A surface crowded with lysine and arginine poses an awkward chemical problem: its side chains are long, mobile and well solvated, and a binder must compensate for the water it strips from them. Such was the site on small ribosomal subunit protein bS20 from Desulforamulus reducens, where basic helices met a short, partly hydrophobic loop. The structures and binding outcomes described here all came from computation rather than experiment.

Target sequence: MPNIKSAIKRVEITKARTIRNASIKSAVKTAIRRYEEALAKADKEVAETALRNAMVAVDKAVTKGVLHKNAAARKKSRLTKRFNKIAG

Starting antibody Fv: VH: QITLKESGPTLVKPTQTLTLTCSFSGFSLSIFIIHVGWIRQPPGKALEWLALIEDDDTTYHTTSLKTRLTISKDTSKNQVVLTMTNMDPVDTATYYCARLIDIDGEDYEVADIWGQGTTVTVSS VL: ELVLTQPPSVSAAPGQKVTISCSGSSSNVDFGSISWYQQLPGTAPKLLIYDDNQRPSGIPDRFSGSKSGTSATLGITGLQTGDEADYYCGTEDDYTLATVFGGGTELTVL

A model of the two together, with the target as the first chain:
Amino acid sequence: MPNIKSAIKRVEITKARTIRNASIKSAVKTAIRRYEEALAKADKEVAETALRNAMVAVDKAVTKGVLHKNAAARKKSRLTKRFNKIAG
Amino acid sequence: QITLKESGPTLVKPTQTLTLTCSFSGFSLSIFIIHVGWIRQPPGKALEWLALIEDDDTTYHTTSLKTRLTISKDTSKNQVVLTMTNMDPVDTATYYCARLIDIDGEDYEVADIWGQGTTVTVSS
Amino acid sequence: ELVLTQPPSVSAAPGQKVTISCSGSSSNVDFGSISWYQQLPGTAPKLLIYDDNQRPSGIPDRFSGSKSGTSATLGITGLQTGDEADYYCGTEDDYTLATVFGGGTELTVL
């Protein structure tokens, strides 16, 4: 029979990781949403600053181990392509 | 309204190359950032993603079929083409093309508009 | 390779509520975004839910999505016979960048 104390401890560790991951995900989503709002308003200067903030948030998600570098690279590439289309 | 339609052969012999075309109407590949993907479904089985092409011609392929798949587009014809080499009876499926959009820039792509599908049988 | 696990079938009577689960890894289900697709018999799939809990225009609010940990859930209330279909969850494998679908769940309305 599995050790009940070990199972309870694993549930508590999993819960803490889920809360941390949700906070990191929320920060990424917030940064990207602010960027998209600036793009929709055609505010280039605000959009450029928001793009940089979104890039930082995505890179932090990689550092924290919740996003793979390949997925981050694609996210950053797509964000940059969107910005360049309004610059064009 | 935007529609997609798959076209190509319905019967292919083993070892032959399959070429499928996805044609768009009501939407221009040259005006918006859109991505086009191919998904297949063997009879009675689950959906299987095959490949994706982005507006800048960057491509992605399912790992297991990477050496057999080529995806390209011709924006002047509003078409995307999938080529799959060395066909085998296990590749018998309905093949769908779909528009994939990157909702809000933070999400992975979702297939928001699908073609009706074309059934391809691979048999001797 | 990322695997999304769904029950093979569920059933309920008209007017009832049913839920369909989709489970996978922490990095792809917890952090990633889950979509749901409905495939009516003999038809192409249709996007039902995106970004875990968002409905495209034209999808009634009796369809809902939620997510907790490594499990996502599609909820259908006020079940109708026209809801008999296969339902698929989907997400991106953040390593390969490929889309992965669950094995599908057959909903029967009795």
């Amino acid at each position: 029979m599995p050790n009940i104390k070990s199972a309870i401890k694993r549930v508590e560790i999993t819960k803490a990781r889920t809360i941390r991951n949700a906070s990191i995900k929320s920060a990424v989503k917030t940064a990207i949403r602010r960027y998209e709002e600036a793009l929709a308003k055609a505010d280039k200067e605000v959009a450029e600053t928001a793009l940089r903030n979104a890039m930082v948030a995505v890179d932090k998600a990689v550092t924290k181990g919740v996003l793979h570098k390949n997925a981050a690279a694609r996210k950053k590439s797509r964000l940059t392509k969107r910005f360049n289309k309004i610059a064009g | 309204q935007i529609t997609l339609k798959e076209s190509g052969p319905t019967l292919v012999k083993p070892t032959q190359t399959l070429t499928l075309t996805c044609s768009f109407s009501g939407f221009s590949l040259s005006i918006f950032i859109i991505h086009v993907g191919w998904i297949r479904q063997p009879p009675g089985k689950a959906l299987e993603w095959l490949a994706l092409i982005e507006d800048d011609d960057t491509t992605y392929h399912t790992t297991s079929l990477k050496t057999r798949l080529t995806i390209s587009k011709d924006t002047s014809k509003n078409q995307v083409v999938l080529t799959m080499t060395n066909m085998d009876p296990v590749d018998t499926a309905t093949y769908y093309c779909a528009r994939l959009i990157d909702i809000d820039g933070e999400d992975y792509e979702v297939a928001d508009i699908w073609g009706q599908g074309t059934t391809v049988t691979v048999s001797s | 390779e990322l695997v999304l696990t769904q029950p093979p079938s569920v059933s309920a009577a008209p007017g009832q509520k049913v839920t369909i689960s989709c489970s996978g890894s922490s990095s792809n289900v917890d952090f990633g975004s889950i979509s749901w697709y409905q495939q009516l018999p003999g038809t192409a799939p249709k996007l039902l839910i995106y970004d875990d809990n968002q409905r495209p225009s034209g999808i009634p609010d009796r369809f809902s999505g939620s997510k907790s940990g490594t499990s996502a859930t599609l909820g259908i209330t006020g079940l109708q016979t026209g809801d008999e279909a296969d339902y698929y969850c989907g997400t991106e494998d953040d390593y390969t960048l490929a889309t992965v679908f669950g094995g599908g769940t057959e909903l029967t309305v009795l």

The prefixes H: and L: mark the antibody's heavy and light chains, and target residues have no prefix. Numbering is sequential along each chain.

In the starting model, H:Glu54, H:Asp55, H:Asp56 and H:Glu109 formed an acidic cluster around Arg78 and Lys81. L:Asp51, L:Asp52 and L:Glu92 paired with Lys29, Lys25 and Arg74, respectively. L:Phe31 lay against Ile24, Lys25, Val66 and Leu67, while CDR-L3 ran past His68, Asn70 and Ala71.

## Variant 1: CDR-H3 and CDR-L1

The pair H:p.Asp102Gly and L:p.Asp30Glu scored below the starting design. H:Asp102 had made a backbone hydrogen bond with Arg82, whereas L:Asp30 had only grazed Thr18, Asn21 and Lys25. Removing an acid and loosening CDR-H3 may have been costly, but the variant gave no reliable pose, and neither mutation was isolated.

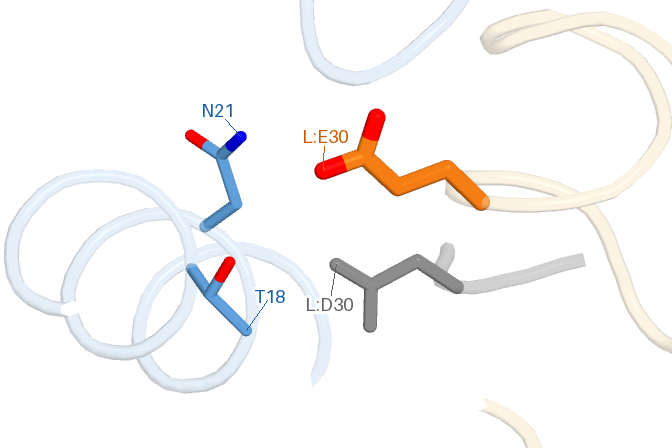
L:p.Asp30Glu near Thr18 and Asn21, with the old side chain gray, the new one orange and target residues blue. Each close-up shows one of several predicted models, with close polar atoms joined by dashes; some don't hold up in repeat predictions, and the text doesn't count them.

## Variant 2: CDR-H2 and CDR-L3

With H:p.Asp56Gln and L:p.Asp94His, predicted binding was weaker than at the start. H:Asp56 had formed a salt bridge with Lys81, and L:Asp94 had rested on His68 while bonding backbone to backbone with Ala71. Glutamine cannot preserve an ion pair, which offered one explanation, although the new complex was too uncertain to inspect.

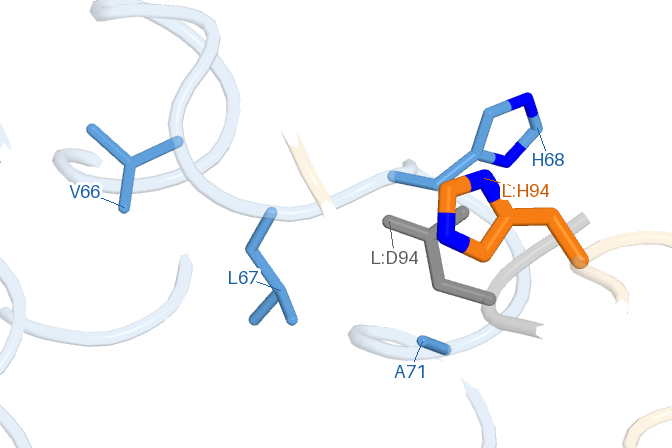
L:p.Asp94His beside Val66, Leu67, His68 and Ala71.

## Variant 3: CDR-H3

On its own, H:p.Glu109Gln scored below the starting design, which remained the current lead. The glutamate had lain against Arg78 in a salt bridge. No dependable pose emerged, but glutamine has nearly the same shape, so the charge probably mattered in this background.

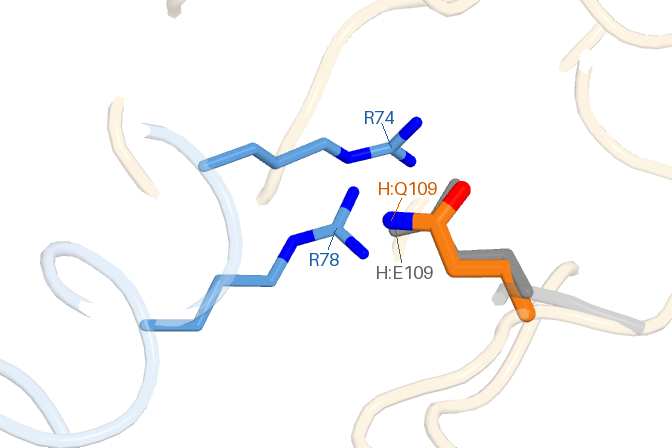
H:p.Glu109Gln with Arg74 and Arg78.

## Variant 4: CDR-L1

L:p.Asn28Tyr made predicted binding much stronger and was carried forward. The asparagine had no persistent target contact, whereas tyrosine lay across Val66, Leu67 and His68. Its broad ring probably supplied nonpolar surface that this loop could pack against.

Nearby, L:Phe31 gained contact with Val28 and Ala61, and L:Asp94 hydrogen-bonded to the His68 backbone. Although H:Glu106 lost its backbone hydrogen bond with Lys75, the light chain appeared to sit more snugly.

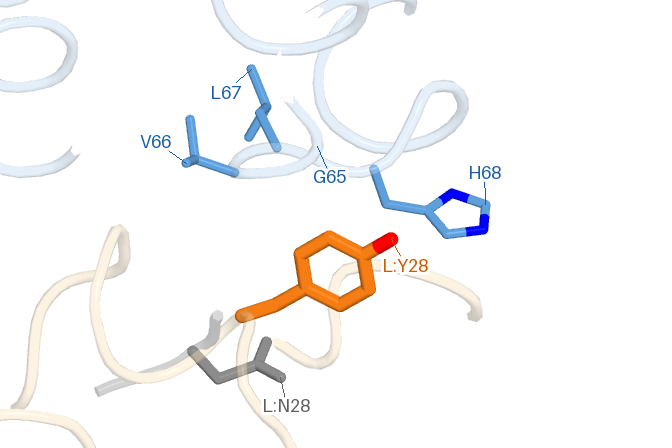
L:p.Asn28Tyr at the loop of Gly65, Val66, Leu67 and His68.

## Variant 5: CDR-H1

Together, H:p.Ile31Pro and H:p.Ile33Gly scored above the current lead, and both were kept. Neither isoleucine had held a steady target contact in that lead. H:Pro31 now met Lys85 and made a backbone hydrogen bond with Arg82, which H:Gly33 just brushed.

H:Phe32 also reached Ile86, H:Thr58 hydrogen-bonded to Lys81, and H:Asp102 paired with Arg82. In exchange, H:Asp107 lost a salt bridge with Lys75 and H:Glu109 its packing against Arg78. Proline restricts a backbone and glycine frees it, so together they may have reshaped the loop to suit the helix.

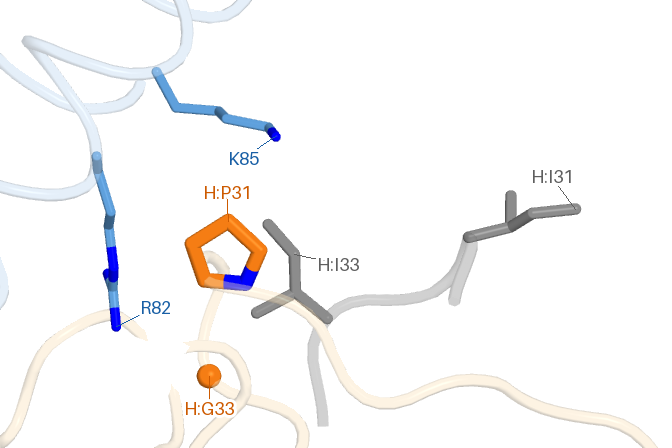
H:p.Ile31Pro and H:p.Ile33Gly near Arg82 and Lys85, with the old binder superposed on the new pose.

## Variant 6: CDR-H1

H:p.Phe32Gly left predicted binding about the same and was not kept. The ring had covered Arg82 and Ile86, while glycine only skimmed Arg82 and Lys85. H:Pro31 lost its contacts and H:Asp102 its salt bridge with Arg78. Possibly in compensation, H:Ser30 gained a backbone hydrogen bond with Lys85 and H:Glu106 reached Ile32.

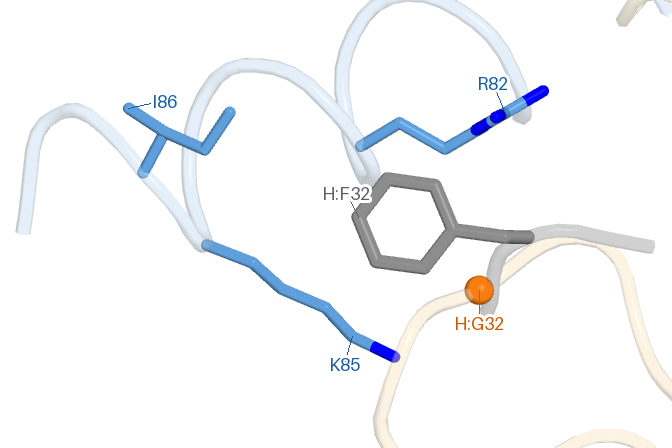
H:p.Phe32Gly beside Arg82, Lys85 and Ile86.

## Variant 7: CDR-H1 and CDR-L1

Combining H:p.Pro31Thr with L:p.Asp30Gly weakened predicted binding, so the current lead stood. Threonine kept none of the proline's hold on Arg82 and Lys85, and glycine gave up the hydrogen bond that L:Asp30 had made with Asn21. H:Phe32 also left Ile86, H:Asp102 lost its pairing with Arg82, L:Phe31 left Ile24, and H:Asp104 approached the like-charged Glu36. With losses on both chains, either mutation could have been responsible.

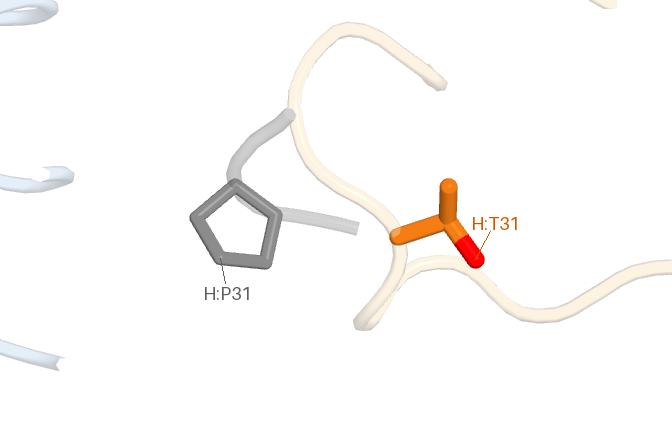
H:p.Pro31Thr, with the old binder superposed on the new pose and no target residue close enough to draw.

## Variant 8: CDR-L3

L:p.Tyr95Lys scored about level with the current lead and was set aside. Like tyrosine, lysine leaned on His68 and made a backbone hydrogen bond with Asn70. Neither interaction seemed to require a ring.

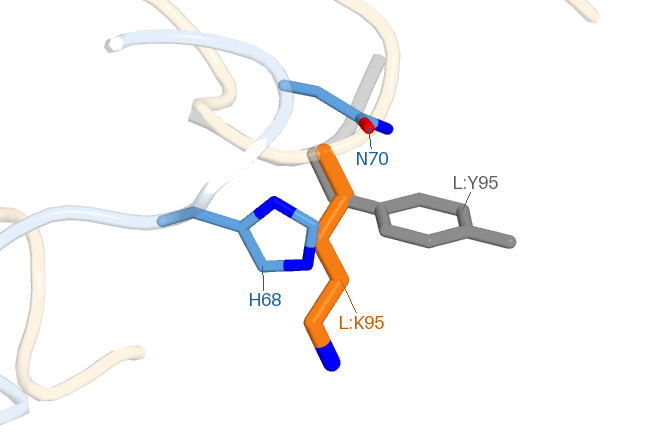
L:p.Tyr95Lys with His68 and Asn70.

## Variant 9: CDR-L3

Predicted binding hardly moved with L:p.Asp94Phe, and the aspartate stayed. Phenylalanine lost the hydrogen bond to the His68 backbone and packed against Leu67 instead of His68, while preserving the packing and main-chain bond with Ala71. A polar contact had apparently been traded for a nonpolar one of similar worth.

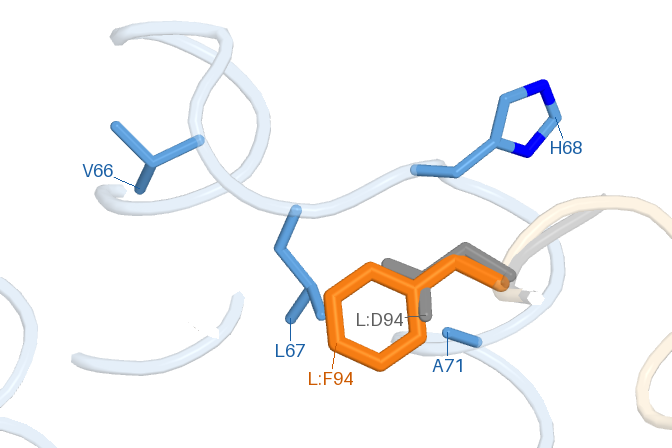
L:p.Asp94Phe among Val66, Leu67, His68 and Ala71.

## Variant 10: CDR-H1 and CDR-H3

H:p.Phe32Asp with H:p.Glu106Ala roughly matched the current lead without replacing it. H:Asp32 exchanged the ring's contact with Ile86 for salt bridges to Arg82 and Lys85. H:Ala106 made the opposite trade, losing the glutamate's salt bridge to Lys29 and settling against Lys75 and Leu79. H:Asp107 also lost packing against Arg74 and its pairing with Arg78. The gains and losses may have cancelled.

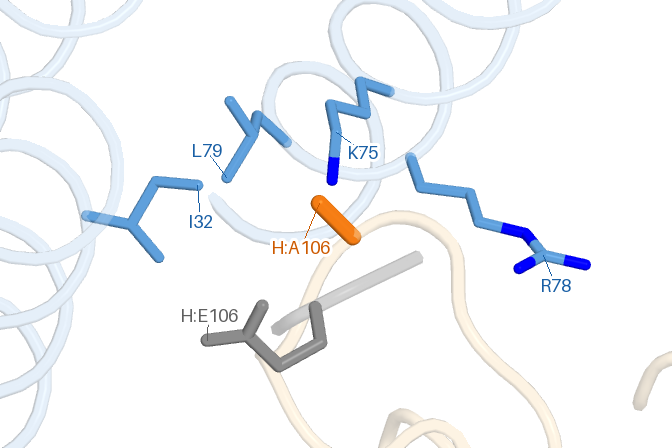
H:p.Glu106Ala near Ile32, Lys75, Arg78 and Leu79, with the old binder superposed on the new pose.

## Variant 11: CDR-H3

With H:p.Asp107Gly and H:p.Glu109Asp, predicted binding was stronger, and this variant became the current lead. H:Asp107 had formed salt bridges with Arg74 and Arg78 and hydrogen-bonded to the Lys75 backbone; glycine merely grazed these residues. The shorter H:Asp109 still paired with Arg78, although H:Asp102 lost its bridge to Arg82.

In return, H:Tyr108 packed against Lys75 and hydrogen-bonded to it, and H:Glu106 reached Ile32. A better-fitting loop may have outweighed the lost ion pairs, but neither mutation could be credited alone.

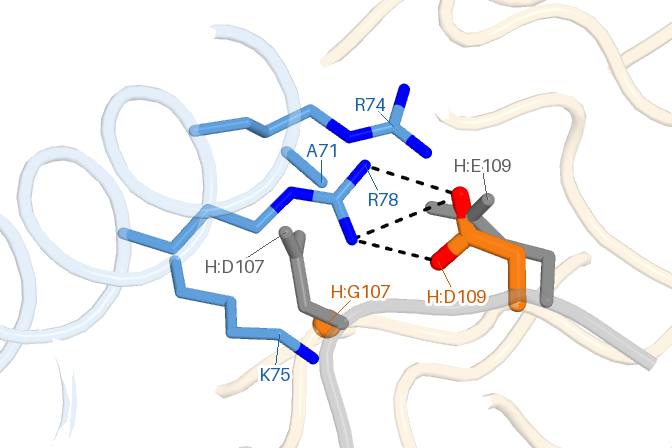
H:p.Asp107Gly and H:p.Glu109Asp with Ala71, Arg74, Lys75 and Arg78.

## Variant 12: CDR-H1 and CDR-H3

H:p.Phe32Glu and H:p.Asp104Lys brought no clear change in predicted binding and were dropped. Glutamate retained the ring's contact with Arg82 but not with Lys85 or Ile86. Both H:Asp104 and H:Lys104 scarcely reached Ile32 and Glu36, perhaps too peripheral for the charge reversal to register.

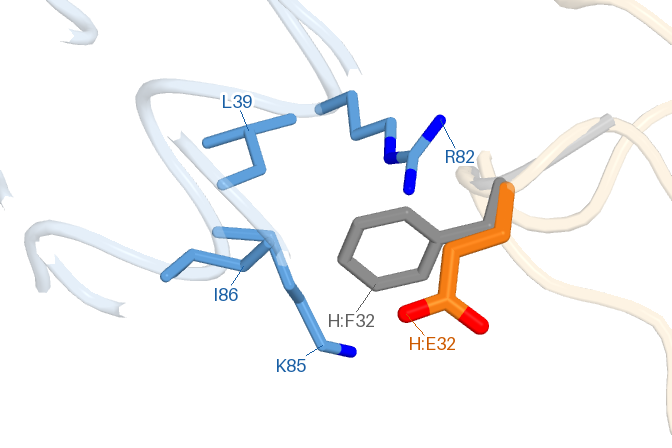
H:p.Phe32Glu near Leu39, Arg82, Lys85 and Ile86.

## Variant 13: CDR-L3

L:p.Tyr95Glu scored on a par with the current lead, which kept its tyrosine. The His68 contact and the backbone hydrogen bond with Asn70 persisted. Despite the target's positive charge, the added carboxylate found no salt-bridge partner.

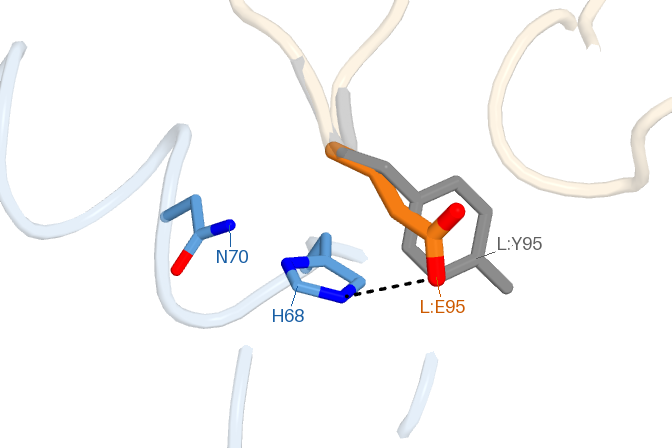
L:p.Tyr95Glu beside His68 and Asn70.

## Variant 14: CDR-L3

Repeated in the newer background, L:p.Tyr95Lys again left predicted binding essentially unchanged and was not retained. The same contacts with His68 and Asn70 survived. Since aromatic, acidic and basic residues all served, this position probably contributed through its backbone and generic packing.

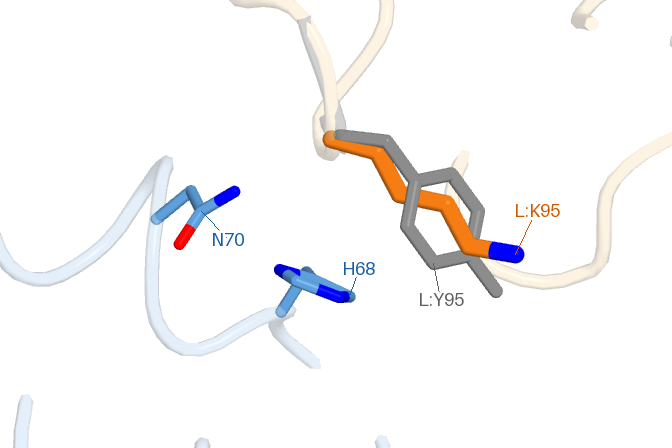
L:p.Tyr95Lys next to His68 and Asn70.

## Variant 15: CDR-H3

The variant carrying H:p.Asp109Tyr scored about the same as the current lead and was not adopted. Tyrosine gave up the Arg78 salt bridge and only brushed Arg74 and Arg78. H:Glu54 lost its bridges to Arg78 and Lys81, and H:Thr58 its bond to Lys81, while H:Asp55 picked up Arg78.

The contacts did not fully explain this tolerance. Given the earlier glutamine result, the need for an acid here may have depended on the surrounding interface.

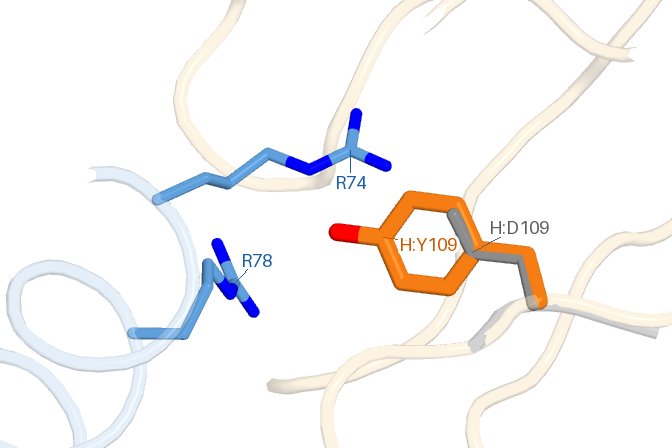
H:p.Asp109Tyr with Arg74 and Arg78.

## Variant 16: CDR-H3

After H:p.Gly107Ile and H:p.Tyr108Asp, predicted binding was much as before, and the current lead stood. Isoleucine, like glycine, made only glancing contact, and aspartate lost the tyrosine's packing and hydrogen bond with Lys75. L:Asp30 gained a hydrogen bond to Asn21. The tyrosine's contacts therefore seemed dispensable, at least in this combination.

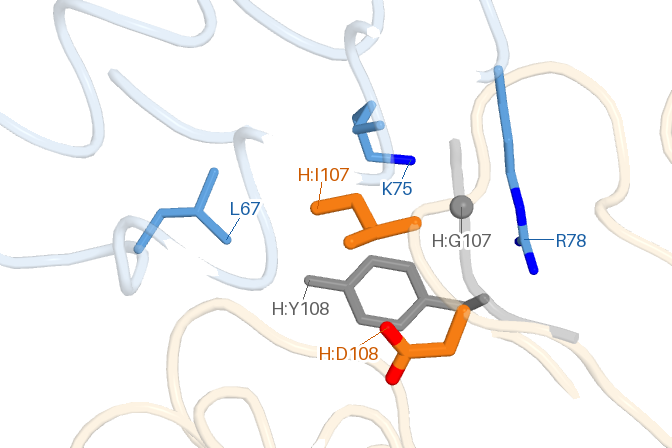
H:p.Gly107Ile and H:p.Tyr108Asp near Leu67, Lys75 and Arg78.

## Variant 17: CDR-H3

Exchanging acids through H:p.Asp102Glu and H:p.Glu106Asp gave a near tie with the current lead, and neither was kept. The respective salt bridges to Arg78 and Lys29 survived, perhaps because those flexible partners accommodated either length. H:Asp106 no longer reached Ile32, H:Tyr108 lost its hydrogen bond, and H:Asp104 neared the like-charged Glu36. Meanwhile, backbone hydrogen bonds appeared between H:Gly105 and Glu36 and between H:Gly107 and Arg78.

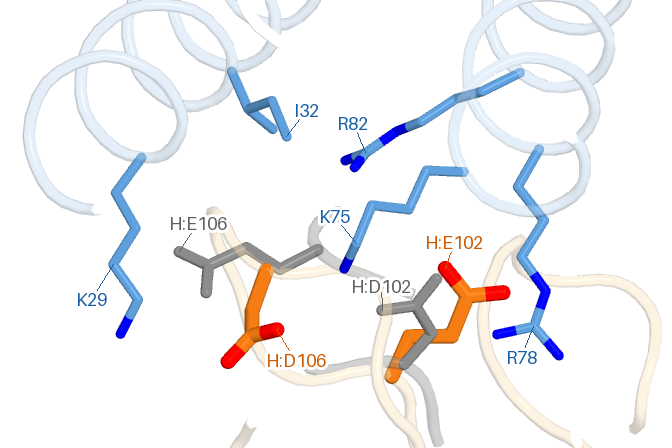
H:p.Asp102Glu and H:p.Glu106Asp with Lys29, Ile32, Lys75, Arg78 and Arg82.

## The overall lead

Variant 11 ranked highest and scored far above the start, with a confidently modelled interface. It carried L:p.Asn28Tyr, H:p.Ile31Pro, H:p.Ile33Gly, H:p.Asp107Gly and H:p.Glu109Asp.

Final sequence: VH: QITLKESGPTLVKPTQTLTLTCSFSGFSLSPFGIHVGWIRQPPGKALEWLALIEDDDTTYHTTSLKTRLTISKDTSKNQVVLTMTNMDPVDTATYYCARLIDIDGEGYDVADIWGQGTTVTVSS VL: ELVLTQPPSVSAAPGQKVTISCSGSSSYVDFGSISWYQQLPGTAPKLLIYDDNQRPSGIPDRFSGSKSGTSATLGITGLQTGDEADYYCGTEDDYTLATVFGGGTELTVL

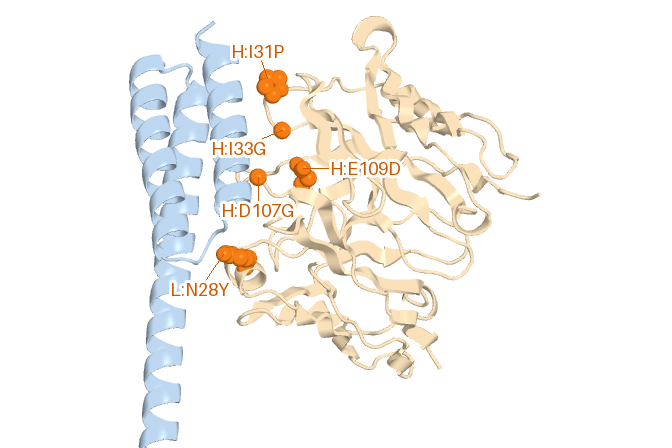
The whole final complex, with the target pale blue, the binder pale orange and side chains that differ from the start as orange spheres.

## What the predictions favored

The predictions most clearly favored aromatic packing around Val66, Leu67 and His68. L:Tyr28 gave the only large gain from a single mutation, and L:Phe31 extended that patch to Ile24, Val28 and Ala61.

Along the basic helices, the preferred model placed acids opposite specific partners: H:Glu54, H:Asp102 and H:Asp109 at Arg78, H:Asp56 at Lys81, L:Glu92 at Arg74, L:Asp52 at Lys25, and L:Asp51 and H:Glu106 at Lys29. Several were never varied, and extra negative charge did not reliably help. Loop shape seemed to matter too, with H:Pro31 and H:Gly33 favored as one pair and H:Gly107 and H:Asp109 as another. H:Phe32 and L:Tyr95 tolerated very different side chains.

The predictions argued against neutralizing H:Glu109 in the starting interface. They also disfavored the paired changes that removed H:Pro31, replaced L:Asp30, or took the charge from H:Asp56 or H:Asp102, although none of these was isolated. Overall, they favored aromatic rings on the target's nonpolar patch, well-placed carboxylates at its basic residues, and loops shaped to bring both into reach.